# Side-chain substitutions in a minibinder against a GntR-type helix-turn-helix domain

The chosen site on this HTH gntR-type domain-containing protein posed a problem of mixed chemistry. Nonpolar side chains lay among arginines, aspartates and glutamines, so a binder had to cover greasy surface without leaving polar groups buried and unpaired. All structures and binding outcomes described here came from computation, and none was measured experimentally.

Target sequence: MTALESDDSPIYLRLRGIIVAAILDGAYREGDQLPSVRAFAAEHGANPLTVAKAYQTFQDDGYVTVRRGVGMFVAPGAVGRLRDAERAQFLERVWPRVKAQIDRVGLDAEDLLDRAHA

Starting 87-residue binder: SDEEERAAIERRVERLIDRLEKYLEKYEKELAAEKGDSEESRRRKKELRALIRDIKALLIWIYDPDQDLATYQLFARYAEAFLDALQ

The binder's second helix lay across the target's Leu49, Ala52 and Gln56, and the following loop met the target's Ser36, Val37 and Arg38. Each variant was built from, and compared with, the current lead, initially the starting design.

## Ala57→Asp

With Ala57→Asp, predicted affinity fell sharply. In helix 2, the alanine had grazed the target's Leu4, Leu49, Ala52, Lys53 and Gln56; the variant yielded no reliable complex. A carboxylate was probably costly to bury in this confined, partly nonpolar space.

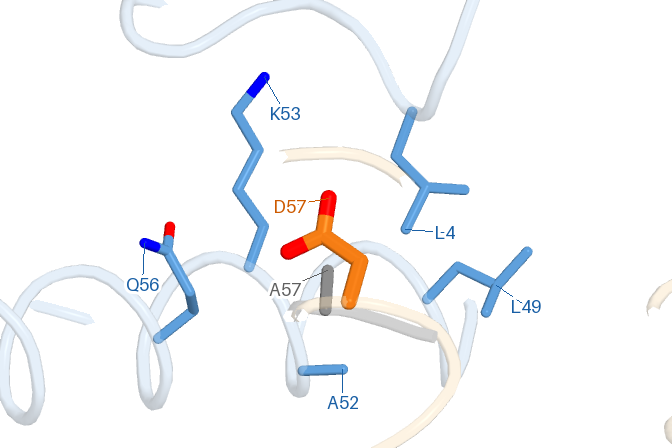
Ala57→Asp near target Leu49, Ala52 and Lys53, with the old side chain gray, the new one orange and target residues blue. Dashes in these pictures mark polar contacts in a single prediction; some don't hold up in repeat predictions, and the text doesn't count them.

## Ile60→Ser

The Ile60→Ser variant looked like a large step backward in modelled binding. This helix 2 isoleucine had rested against the target's Ala52, Tyr55, Gln56 and Val66. With serine, the binder could not be placed confidently, suggesting that the patch needed nonpolar cover.

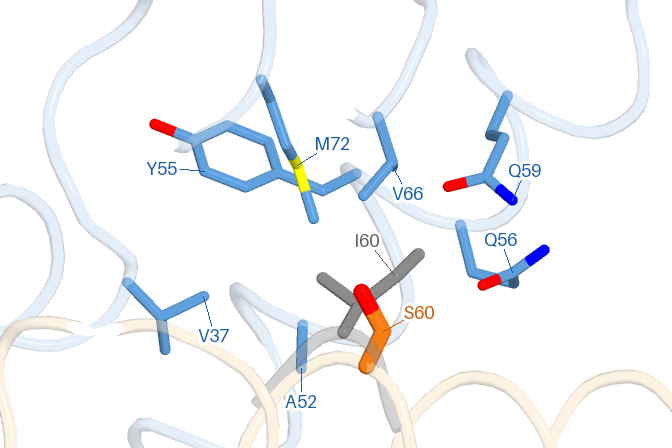
Ile60→Ser amid target Ala52, Tyr55, Gln56 and Val66.

## Lys56→His and Ala57→Asn

Judged against the current lead, the variant carrying Lys56→His and Ala57→Asn had a far looser predicted hold. Lys56 had lain against target Gln56 and formed a salt bridge with target Asp60. No dependable arrangement emerged, and either losing that charge or crowding position 57 could have been responsible.

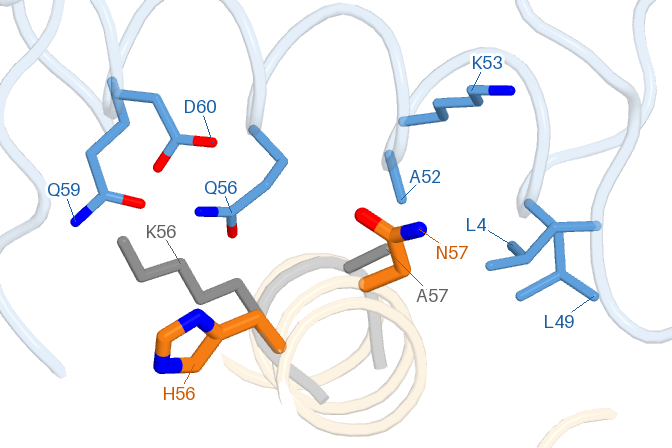
Lys56→His and Ala57→Asn near target Lys53, Gln56 and Asp60.

## Ala50→Lys

Ala50→Lys raised the computed affinity, and the variant became the current lead. Neither residue at this helix 2 position touched the target consistently, so the contacts did not explain the gain.

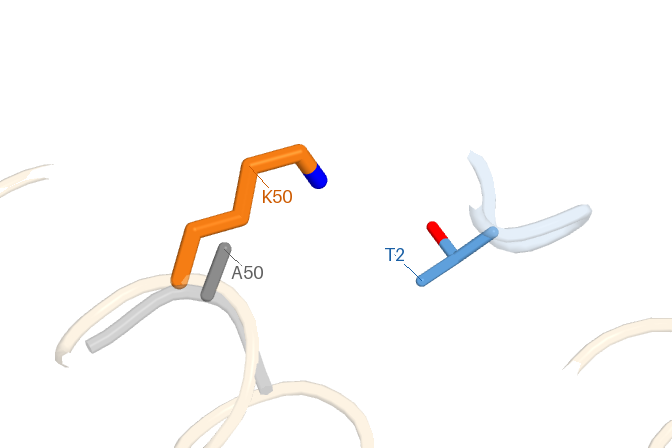
Ala50→Lys with target Thr2.

## Leu51→Phe

Leu51→Phe appeared to make little difference to predicted binding and was not retained. Both side chains, also in helix 2, lacked any lasting target contact, which may explain why the ring was tolerated.

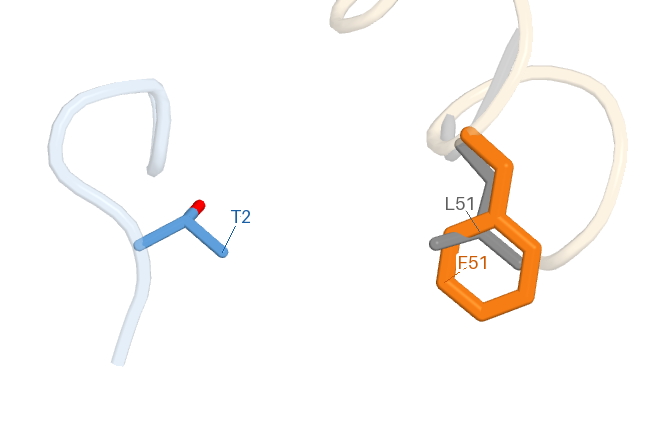
Leu51→Phe with target Thr2.

## Asp68→Phe

After Asp68→Phe, the modelled hold on the target was much looser. The loop aspartate had packed against target Arg38 and paired with its charge, whereas the variant had no credible docking position. This result alone could not distinguish the loss of an acid from the arrival of a bulky ring.

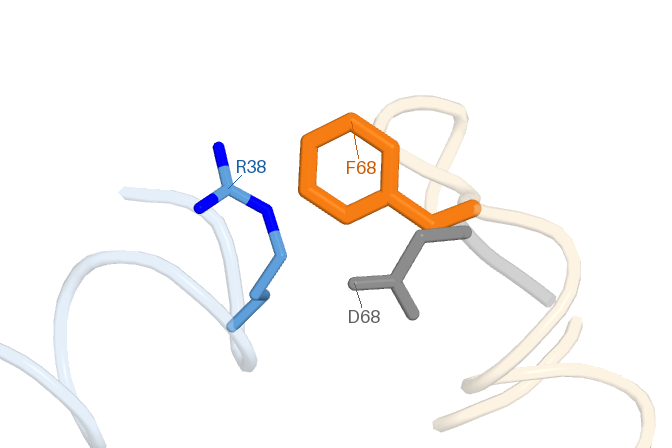
Asp68→Phe beside target Arg38.

## Glu21→Leu

Glu21→Leu greatly lowered predicted affinity. From helix 1, the glutamate had formed a salt bridge with target Arg68. Leucine could offer no countercharge and the binder's placement became uncertain, implying that this pair helped to anchor it.

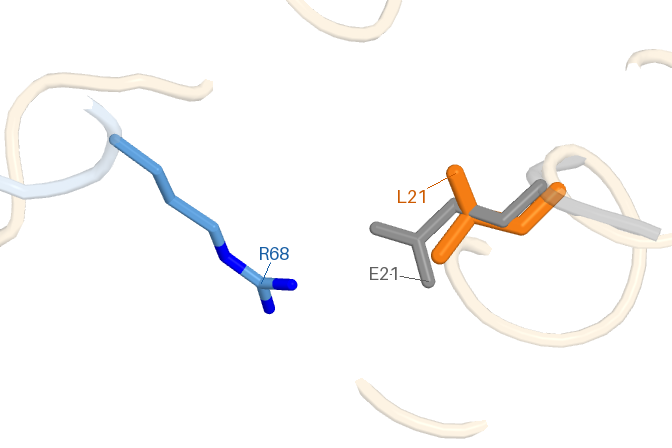
Glu21→Leu beside target Arg68, with the variant laid onto the earlier design's pose.

## Asp68→Gly and Leu74→Glu

Together, Asp68→Gly and Leu74→Glu looked roughly neutral in the prediction, and neither was kept. Glycine gave up the salt bridge to target Arg38, while position 74, in helix 3, made no stable contact before or after. The binder's Asp64 gained a hydrogen bond to the target Arg38 backbone and its Tyr78 reached target Ala3, although its Pro65 left target Gly69. The Asp68 bridge was thus dispensable in this combination, hinting that phenylalanine had suffered from its bulk or hydrophobicity.

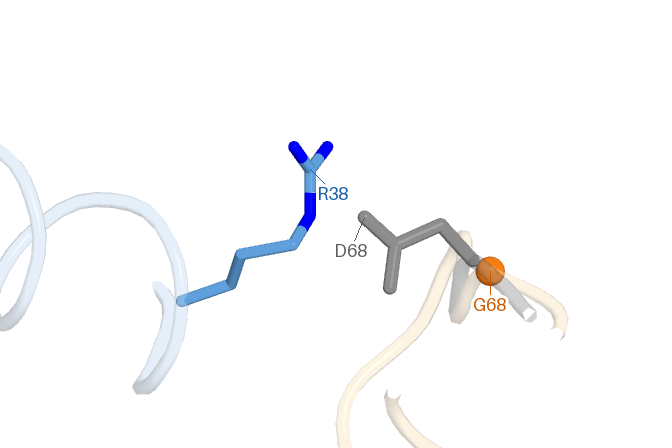
Asp68→Gly beside target Arg38.

## Leu51→Tyr and Phe82→Leu

With Leu51→Tyr and Phe82→Leu, the expected hold was neither firmer nor looser, and the current lead stood. Neither position 51 nor position 82, in helix 3, engaged the target steadily in either design. The binder's Asp64 again acquired a hydrogen bond to the target Arg38 backbone, without evident net benefit.

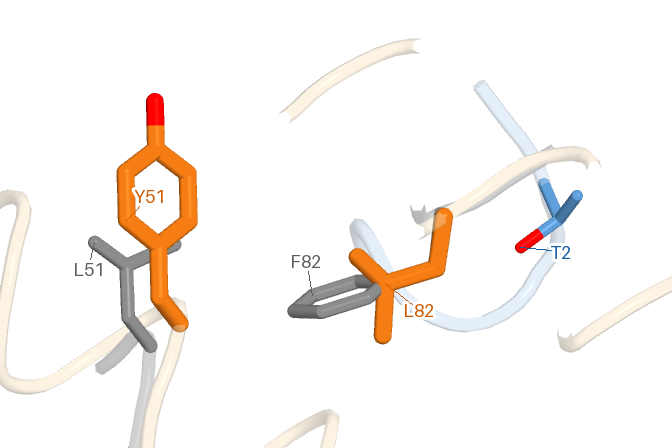
Leu51→Tyr and Phe82→Leu, with target Thr2.

## Tyr27→Phe and Ile60→Val

Tyr27→Phe with Ile60→Val raised predicted affinity, and both were carried forward. Position 27, in helix 1, remained outside the interface. Valine kept isoleucine's contacts with target Ala52 and Gln56 but no longer reached Tyr55 or Val66. The binder's Arg53 left target Gln56, while its Asp66 gained a hydrogen bond to target Ser36 and packing against Ser36 and Arg38. A shorter side chain may have let the loop settle closer, but this variant could not apportion credit between the substitutions.

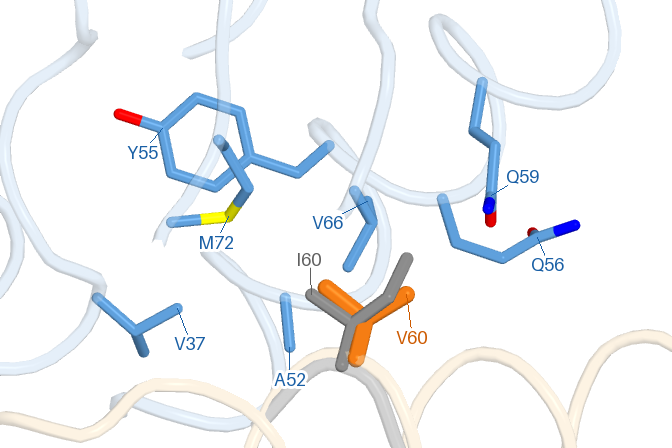
Ile60→Val amid target Ala52, Tyr55, Gln56 and Val66.

## Asp54→Tyr and Phe82→Met

The combination of Asp54→Tyr and Phe82→Met looked like a step backward in computed binding. In helix 2, Asp54 had touched target Leu4; tyrosine met target Leu49 instead. Phe82 had by now come to rest on target Met1, a contact that its replacement lost. The binder's Trp61 also left target Ala52, and its Tyr78 lost a hydrogen bond to target Asn47. Either substitution might have disturbed this edge of the interface.

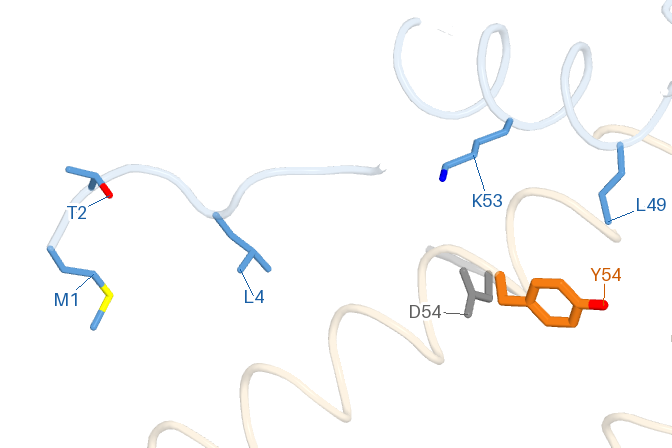
Asp54→Tyr near target Leu4, Leu49 and Lys53.

## Val60→His and Pro65→Gln

The variant bearing Val60→His and Pro65→Gln held the target far more loosely in the prediction. Valine had covered target Ala52 and Gln56, and the loop proline had lain against target Gly69 and Val70. No trustworthy complex remained. Histidine may have been too large and polar, or the loop too flexible without proline.

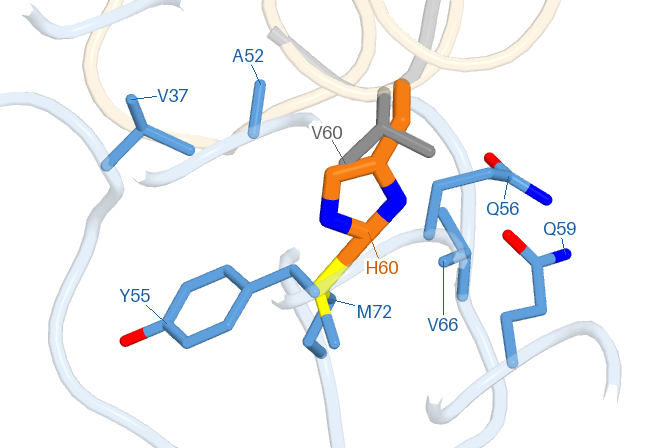
Val60→His amid target Ala52, Tyr55 and Gln56.

## Lys50→Leu and Ala57→Phe

Lys50→Leu together with Ala57→Phe markedly lowered the modelled affinity. Lys50 had had no regular target partner, whereas Ala57 had sat against target Lys53. The variant found no convincing binding position. A clash at position 57 would agree with the earlier substitutions there, though removing the favorable lysine could also have contributed.

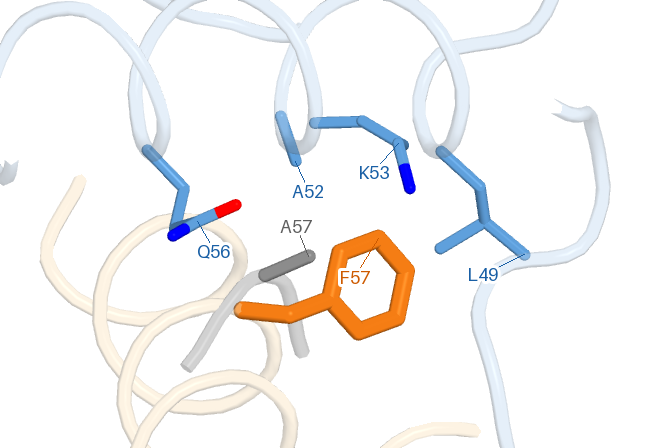
Ala57→Phe near target Leu49, Ala52, Lys53 and Gln56.

## Val60→Ile

The reversion Val60→Ile appeared to set predicted binding back. Isoleucine regained target Tyr55 and Val66, and the binder's Arg53 returned to target Gln56. However, the binder's Asp66 lost its hydrogen bond and packing with target Ser36, and its Trp61 left target Ala52. Because Phe27 was unchanged, this isolated a preference for valine, plausibly because the smaller residue allowed its neighbors a better fit.

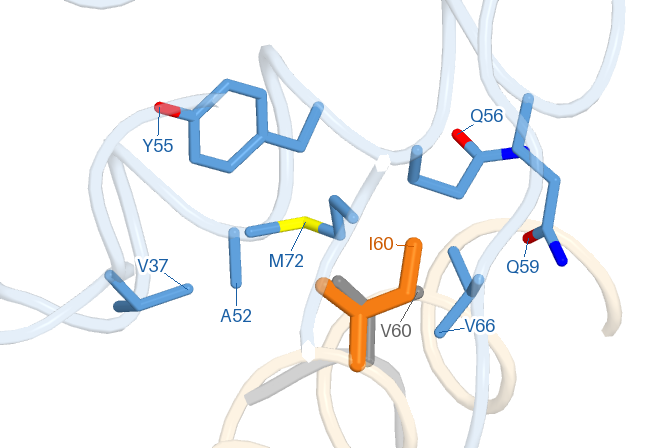
Val60→Ile amid target Ala52, Tyr55, Gln56 and Val66.

## Phe82→Leu

Phe82→Leu, now made alone, loosened the computed hold. Leucine still touched target Met1, and the binder's Asp64 gained packing on target Val37, but its Tyr78 lost the hydrogen bond to target Asn47 and its Asp66 no longer packed against target Ser36. The ring may have helped to position helix 3. The earlier neutral result, alongside Tyr51 in a different lead, suggested that this role depended on context.

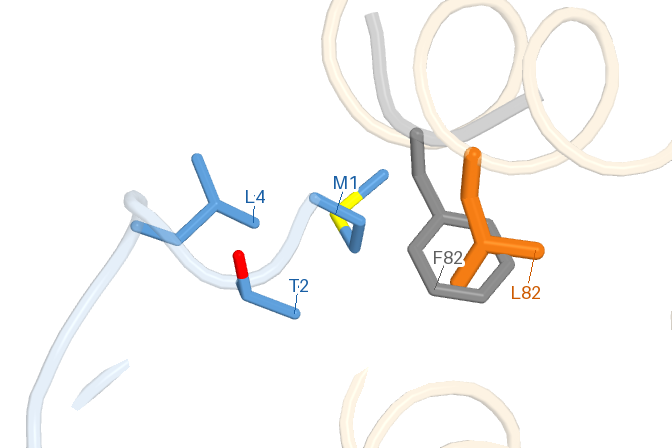
Phe82→Leu near target Met1, Thr2 and Leu4.

## Ile62→Gly

Ile62→Gly raised predicted affinity and was adopted. Neither residue, late in helix 2, made a persistent target contact. The binder's Phe82 gained target Leu4, while its Trp61 lost target Ala52 and its Asp66 ceased packing against target Arg38. Glycine usually destabilizes helices, and these shifts did not clearly account for the gain.

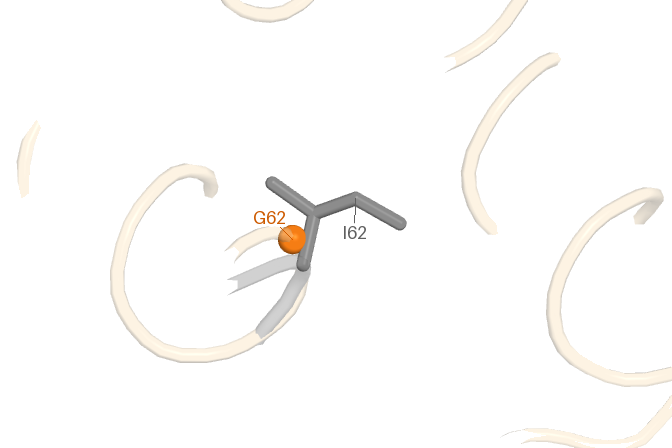
Ile62→Gly, with no target residue close enough to be drawn.

## The resulting design

The best design carried Tyr27→Phe, Ala50→Lys, Ile60→Val and Ile62→Gly. Its predicted binding far exceeded that of the starting design, and its interface was modelled with confidence.

Final sequence: SDEEERAAIERRVERLIDRLEKYLEKFEKELAAEKGDSEESRRRKKELRKLIRDIKALLVWGYDPDQDLATYQLFARYAEAFLDALQ

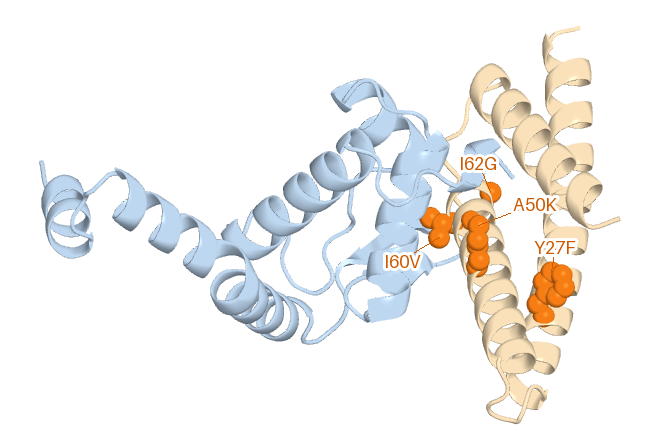
The final complex, with the target pale blue, the binder pale orange and side chains that differ from the start shown as orange spheres.

## What the predictions favored at this site

At the center, the predictions favored a compact nonpolar residue at binder position 60, ideally valine, against target Ala52 and Gln56, and alanine at position 57 beside target Lys53. The binder's Trp61, never varied, covered target Val37, Pro48 and Leu49. At the edge, its aromatic Tyr78 met target Ala3, Asn47 and Leu49, while Phe82 lay on target Leu4.

Complementary charges surrounded this core. The binder's Glu14 and Glu21 paired with target Arg68, its Asp66 and Asp68 with target Arg38, its Lys56 with target Asp60, and its Arg53 with target Asp7. Of these, Glu21 had the clearest support. The binder's Tyr63, Asp64 and Asp66 added hydrogen bonds to target Gly69, Val37 and Ser36, respectively. Away from the interface, Lys50 and Gly62 were favored for reasons that remained unclear.

The predictions argued against charge, and probably bulk, at binder position 57, a polar residue at 60, loss of the acid at 21, a large hydrophobic ring at 68 and, in the later designs, replacement of Phe82. They rewarded a good fit across the whole site over more extensive contact by any one side chain.